The target is the cadherin domain of human protocadherin gamma-B5.

Target sequence: EQIRYRIPEEMPKGSVVGNLATDLGFSVQELPTRKLRVSSEKPYFTVSAESGELLVSSRLDREEICGKKPACALEFEAVAENPLNFYHVNVEIEDINDHTPKF

Starting nanobody, numbered sequentially along its chain: QVQLVESGGGMVQPGGSLRLSCAASGFTFRHYAMHWVRRAPGKGPEWVSTILGLSRLPYYADSVKGRFTISRDNAKNTLYLQMNSLKPEDTALYYCAKNKSDIQSINVELWYWGQGTQVTVSS

This is the structural model for those sequences.
Amino acid sequence: EQIRYRIPEEMPKGSVVGNLATDLGFSVQELPTRKLRVSSEKPYFTVSAESGELLVSSRLDREEICGKKPACALEFEAVAENPLNFYHVNVEIEDINDHTPKF
Amino acid sequence: QVQLVESGGGMVQPGGSLRLSCAASGFTFRHYAMHWVRRAPGKGPEWVSTILGLSRLPYYADSVKGRFTISRDNAKNTLYLQMNSLKPEDTALYYCAKNKSDIQSINVELWYWGQGTQVTVSS
């Protein structure tokens, strides 16, 4: 199954989405050798080399990313080396007002 | 169910070229890394190349770098391998492969395999 995270929109750069290394079963000692990283055309996320945490690397504007869609998710691959492994990651971006009733 | 059907194999002379195709069905193609694996006579499976589903970044075994180009057409659910400058050592049964689980690895033991297409390079 895909690795899945859920975060609010407008999270600041540097915010932690989750610990990708832990969720993939990597020890911290493996990180220098495995070079866990994000493979994506857009630079919304990065992986900390020291901790394996998935971090926001640019501001997440839900309207710019998804427009008026009721569901907003960013999909990307994570890559590890030695051996070469690929992982599918899904980050769901919540609207700040998503559960506010409308009349 | 997953189906992978390879085609495009044949006999060529050293230095020649072939283009392999793999028609895929039974899964959301663009979500999976896809792989080419080959099995030479008397040898176990050897990973050749991988291409990511979303980013389409390619990866190659050292033995084929610069000679082979992996590509995919996500709209047609088709994987390709362009093989140039072929050598006798490239003679093998070539398989298109997909991981059996959502963990996508180049570990050949976890892959769905097609039937393979034979490539023979000899003078």

All structures and effects on binding described here are computed, not measured.

## Mutant 1: position 52

Swapping L to H at position 52, in the binder's CDR2 loop, is expected to hurt. L52 rests against target E77 and F86, whereas the mutant cannot be placed reliably on the target. A polar imidazole may be a poor substitute for leucine beside the phenyl ring.

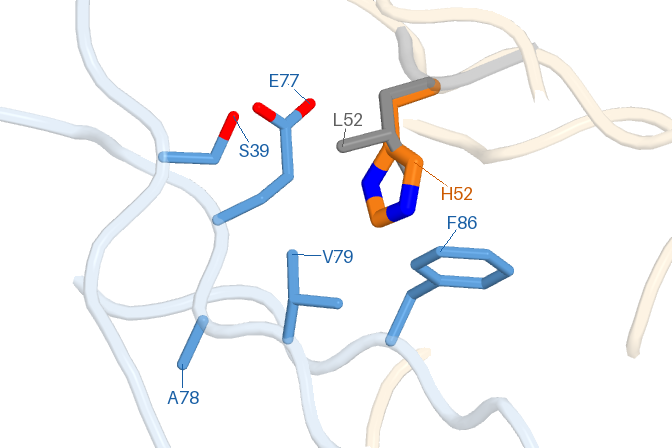
L to H at position 52, overlaid on the baseline pose, with the old side chain gray, the new one orange and target residues, including E77 and F86, blue. The close-ups each come from a single predicted structure, whose polar contacts are dashed; the description keeps to bonds found in a majority of the models.

## Mutant 2: position 50

T to Y at position 50 is predicted to be harmful. The small threonine lies against target F86, and with tyrosine the binding mode becomes uncertain, perhaps because the large ring does not fit.

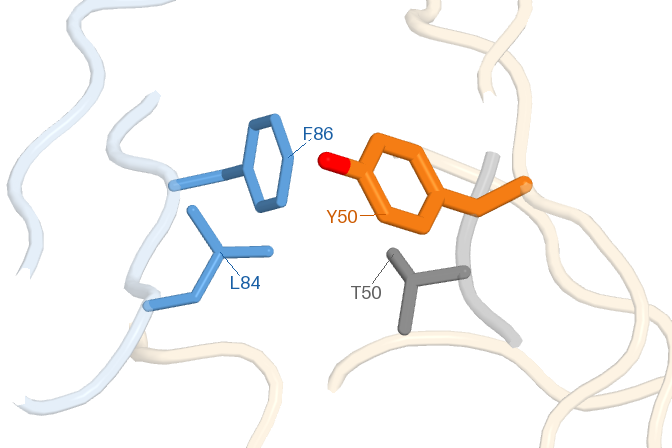
T to Y at position 50, with target L84 and F86.

## Mutant 3: positions 52 and 55

Pairing L to I at position 52 with S to F at position 55 gives a predicted loss. Binder S55 hydrogen-bonds to target S39 and E77, and phenylalanine has no hydroxyl to offer, while isoleucine changes the shape presented to target F86. No dependable complex emerges, and either swap could be responsible.

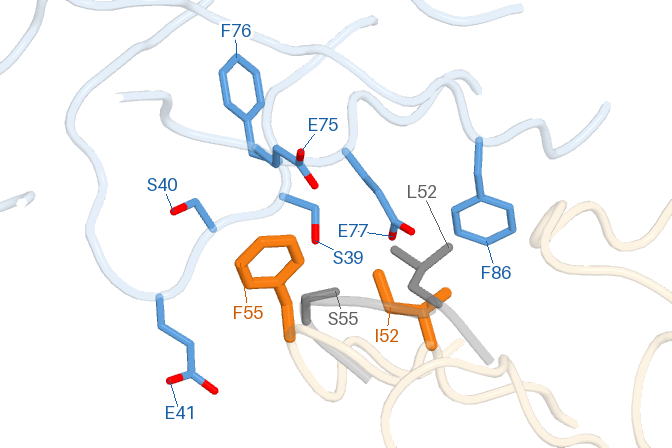
L to I at position 52 and S to F at position 55, with target S39, E77 and F86.

## Mutant 4: position 59

With Y to F at position 59, the modelled interface improves. Both rings contact target L84 and F86, and elsewhere binder S105 loses its hydrogen bond to target N85. Removing the hydroxyl may suit these nonpolar neighbors, but no new contact explains the gain. This mutant becomes the baseline.

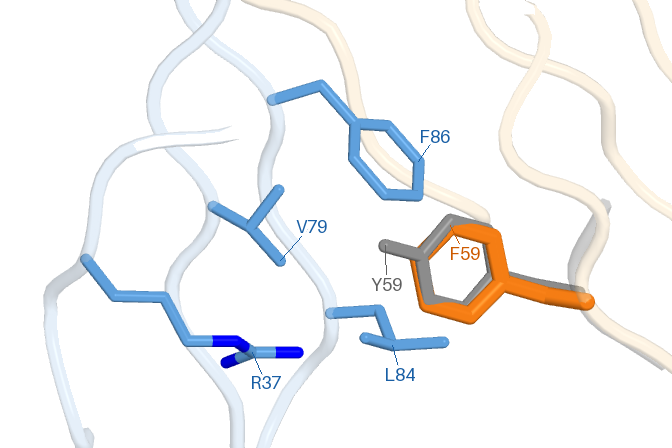
Y to F at position 59, with target R37, V79, L84 and F86.

## Mutant 5: positions 53 and 59

G to K at position 53, together with F to I at position 59, is expected to hurt badly. In the baseline, the G53 backbone hydrogen-bonds to target E77, and F59 covers target L84 and F86. The mutant's placement is unresolved. Lysine could distort the loop, or isoleucine could cover the patch less well.

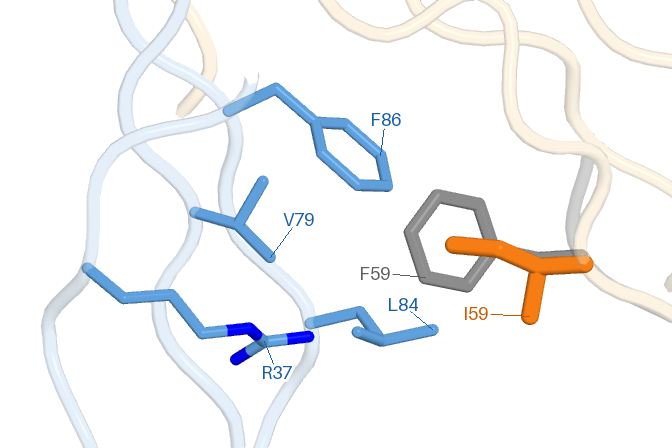
F to I at position 59, overlaid on the baseline pose beside target L84 and F86.

## Mutant 6: position 105

A predicted loss follows from S to D at position 105, in CDR3. Both side chains only graze target L84 and N85, so the contacts do not explain the difference.

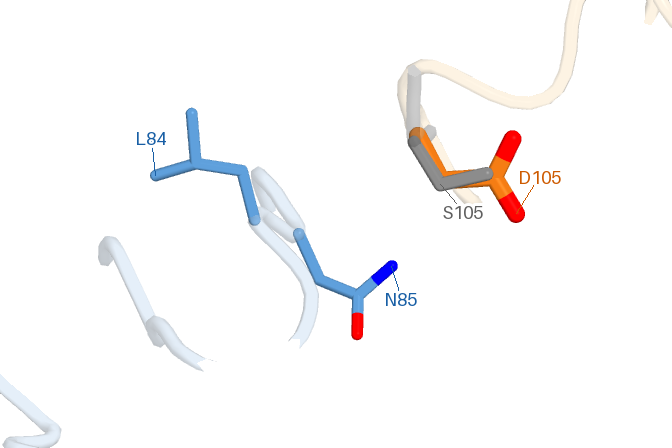
S to D at position 105, with target L84 and N85.

## Mutant 7: position 55

The modelled interface deteriorates sharply with S to L at position 55. Serine fits against target S39 and hydrogen-bonds to both S39 and E77, while the mutant has no well-defined binding mode. This polar spot probably needs a small side chain capable of hydrogen bonding.

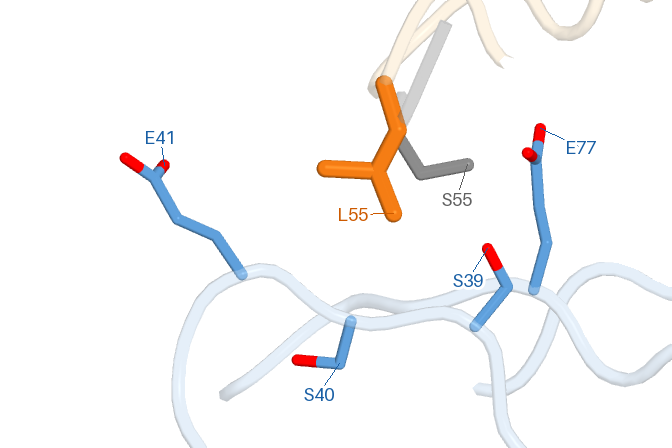
S to L at position 55, with target S39, S40, E41 and E77.

## Mutant 8: positions 33, 56 and 110

The combination of A to V at position 33, R to Y at position 56 and L to E at position 110 is expected to help. In CDR1, V33 packs against target F86, which alanine hardly reaches. Y56 gives up arginine's salt bridge to target E41 and makes no lasting contact, and neither residue at binder position 110 engages the target steadily. Fuller packing is a plausible cause, though no swap is tested alone. All three enter the baseline.

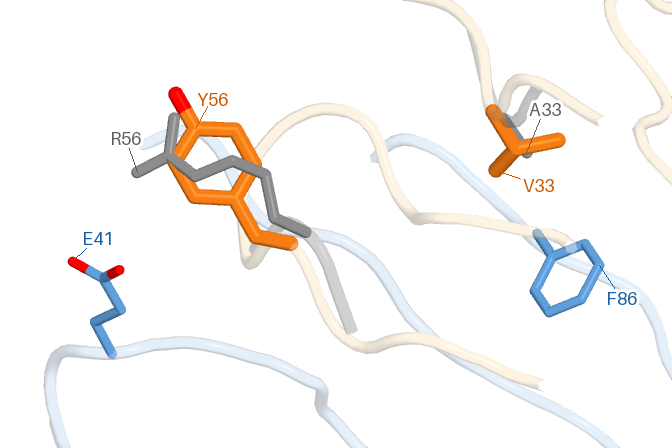
A to V at position 33 and R to Y at position 56, with target E41 and F86.

## Mutant 9: position 59

F to R at position 59 brings a large predicted loss. Phenylalanine lies on target L84 and F86, but the arginine mutant cannot be positioned with confidence. A charged group likely suits this hydrophobic patch poorly, particularly with target R37 nearby.

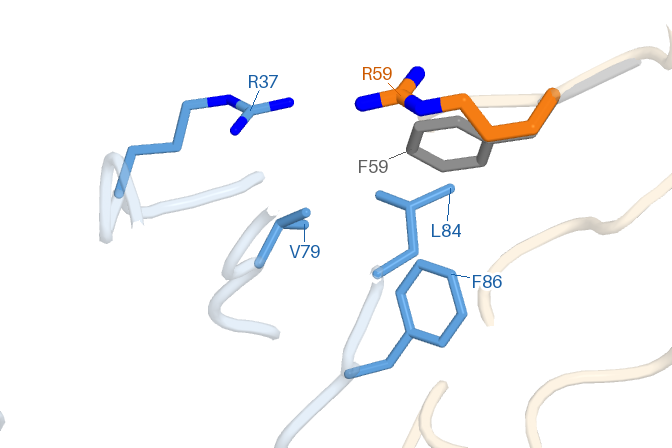
F to R at position 59, overlaid on the baseline pose beside target R37, L84 and F86.

## Mutant 10: position 106

I to R at position 106 is predicted to be very harmful. Arginine keeps isoleucine's contact with target L84. Binder H31 even gains a backbone hydrogen bond to target H88, and binder I103 now meets target Y87. These contacts do not account for the loss, which may reflect the cost of holding a charge against leucine.

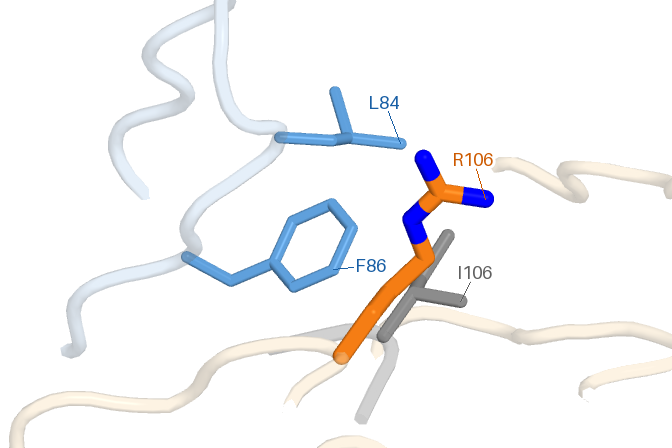
I to R at position 106, with target L84 and F86.

## Mutant 11: positions 31, 54 and 102

Swapping H to Y at position 31, L to N at position 54 and D to R at position 102 is expected to hurt severely. In the baseline, H31 touches target H88, D102 touches target E1, and L54 spans target E75, F76, E77 and H88. The mutant yields no reliable complex. Losing leucine's broad packing may matter, but the three effects cannot be separated.

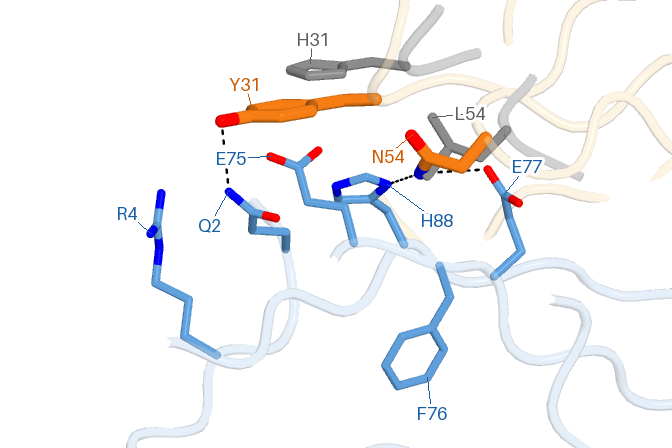
H to Y at position 31 and L to N at position 54, with target E75, F76, E77 and H88.

## Mutant 12: positions 52 and 57

With L to H at both positions 52 and 57, the modelled interface deteriorates greatly. Binder L52 sits against target E77 and F86, while binder L57 only brushes target S39. Where the histidines would lie is uncertain. H52 is already unfavorable alone in the starting design, and the share due to H57 is unknown.

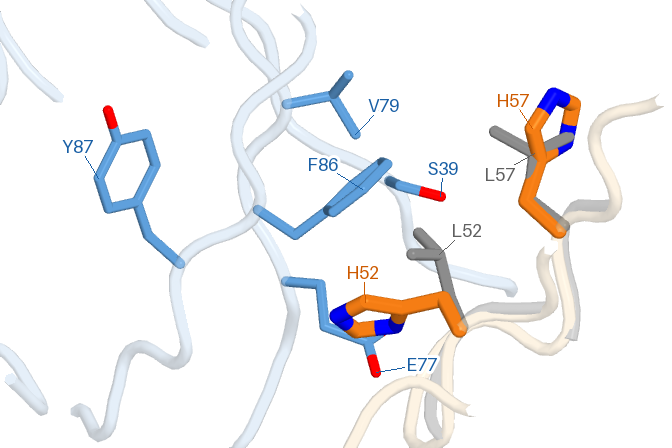
L to H at positions 52 and 57, overlaid on the baseline pose beside target S39, E77 and F86.

## Mutant 13: position 33

V to I at position 33 produces a large predicted loss. Valine already reaches target F86, and adding just one carbon leaves the binder without a clear placement. The space beside the ring appears tightly limited.

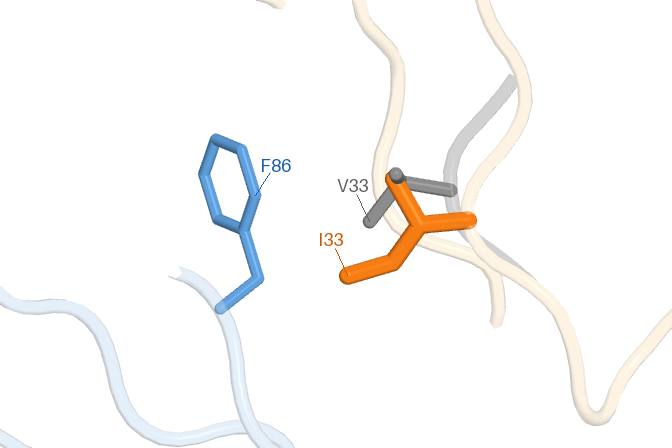
V to I at position 33, with target F86.

## Mutant 14: positions 52 and 55

L to Y at position 52 plus S to L at position 55 is predicted to be strongly harmful. The swaps add bulk beside target E77 and F86 and remove the hydroxyl facing target S39 and E77. The new contacts cannot be established. L55 alone gives a large loss on an earlier baseline, so tyrosine's contribution is unclear.

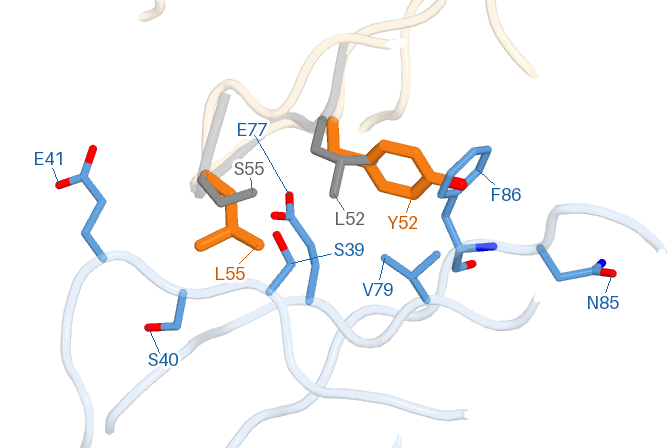
L to Y at position 52 and S to L at position 55, overlaid on the baseline pose beside target S39, E77 and F86.

## Mutant 15: position 59

Reverting F to Y at position 59 is predicted to be harmless, with no clear gain. Either ring contacts target L84 and F86, so phenylalanine's earlier advantage may depend on the surrounding sequence. The baseline keeps F59.

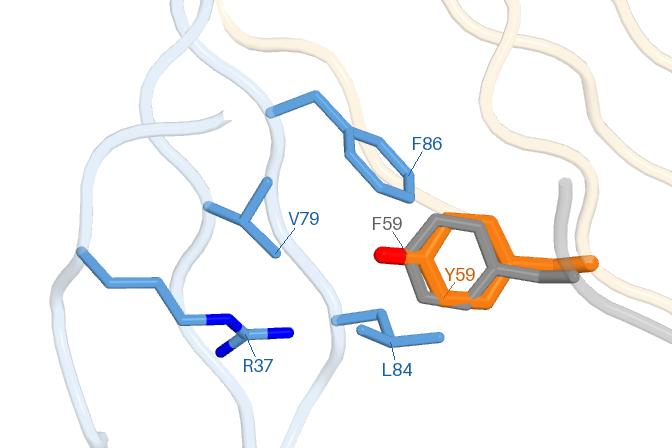
F to Y at position 59, with target R37, V79, L84 and F86.

## Mutant 16: positions 50 and 111

T to V at position 50 with W to H at position 111 gives a predicted gain. Valine preserves threonine's shape and its contact with target F86, but has a methyl in place of the hydroxyl, which may better suit the ring. Binder position 111 has no persistent target contact before or after, while binder H31 gains a hydrogen bond to target E75. Neither swap can be credited alone, and both join the baseline.

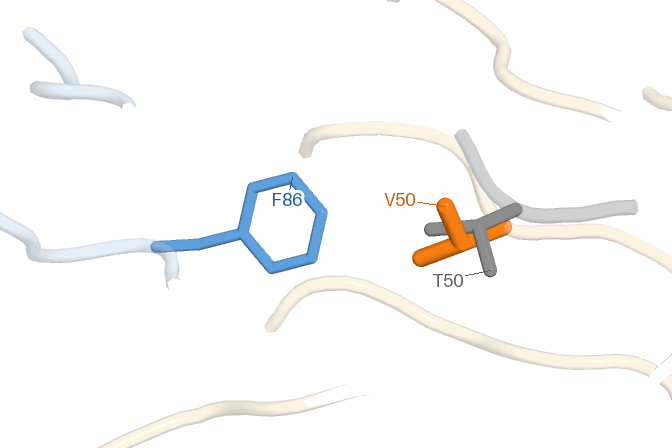
T to V at position 50, with target F86.

## Mutant 17: positions 31, 52 and 105

Together, H to N at position 31, L to F at position 52 and S to Q at position 105 are expected to hurt greatly. In the baseline, H31 hydrogen-bonds to target E75 and leans on target H88, L52 meets target E77 and F86, and S105 is peripheral. The mutant's orientation is unsettled. Lost histidine contacts and crowding at position 52 are both possible causes.

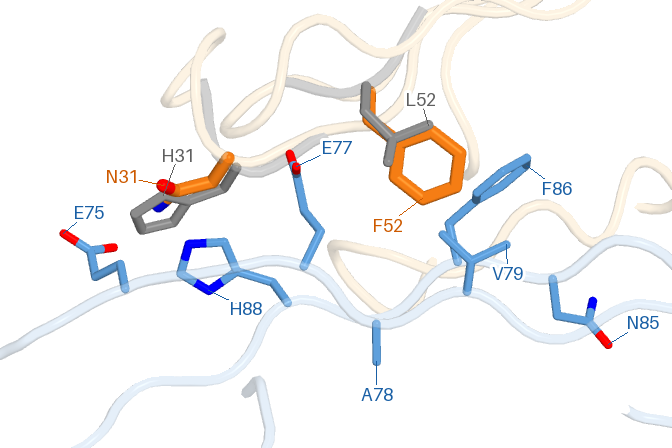
H to N at position 31 and L to F at position 52, overlaid on the baseline pose beside target E75, E77, F86 and H88.

## The resulting design

Mutant 16 is the best design overall: QVQLVESGGGMVQPGGSLRLSCAASGFTFRHYVMHWVRRAPGKGPEWVSVILGLSYLPFYADSVKGRFTISRDNAKNTLYLQMNSLKPEDTALYYCAKNKSDIQSINVEEHYWGQGTQVTVSS

It carries V33, V50, Y56, F59, E110 and H111, for a large predicted gain over the start. Its interface is modelled with moderate confidence and includes a salt bridge between binder R30 and target E75.

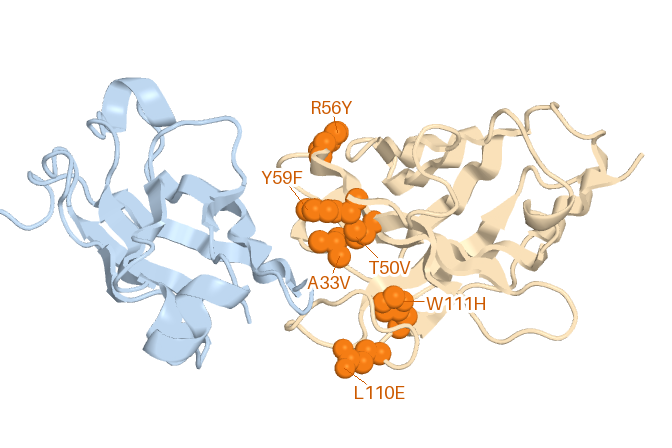
The final complex, with the target pale blue, the binder pale orange and side chains that differ from the start as orange spheres.

## What this target wants from a binder

The predictions favor closely fitted nonpolar side chains around target F86: valines at binder positions 33 and 50, each introduced alongside other swaps, leucine at 52, and phenylalanine or tyrosine at 59, which also covers target L84. Beside this patch, they favor a small polar S55 bonding to target S39 and E77, supported by backbone hydrogen bonds from binder G53 and L54 to E77. The best model also retains the broad packing of binder L54, binder H31 against target E75 and H88, binder D102 against the target's N-terminus, and backbone pairing between binder Q104 and target F86. The salt bridge to target E41 appears dispensable.

The predictions argue against side chains larger than valine at binder positions 33 and 50, replacement of L52, bulky hydrophobic residues at 55, arginine at 59 or 106, and aspartate at 105.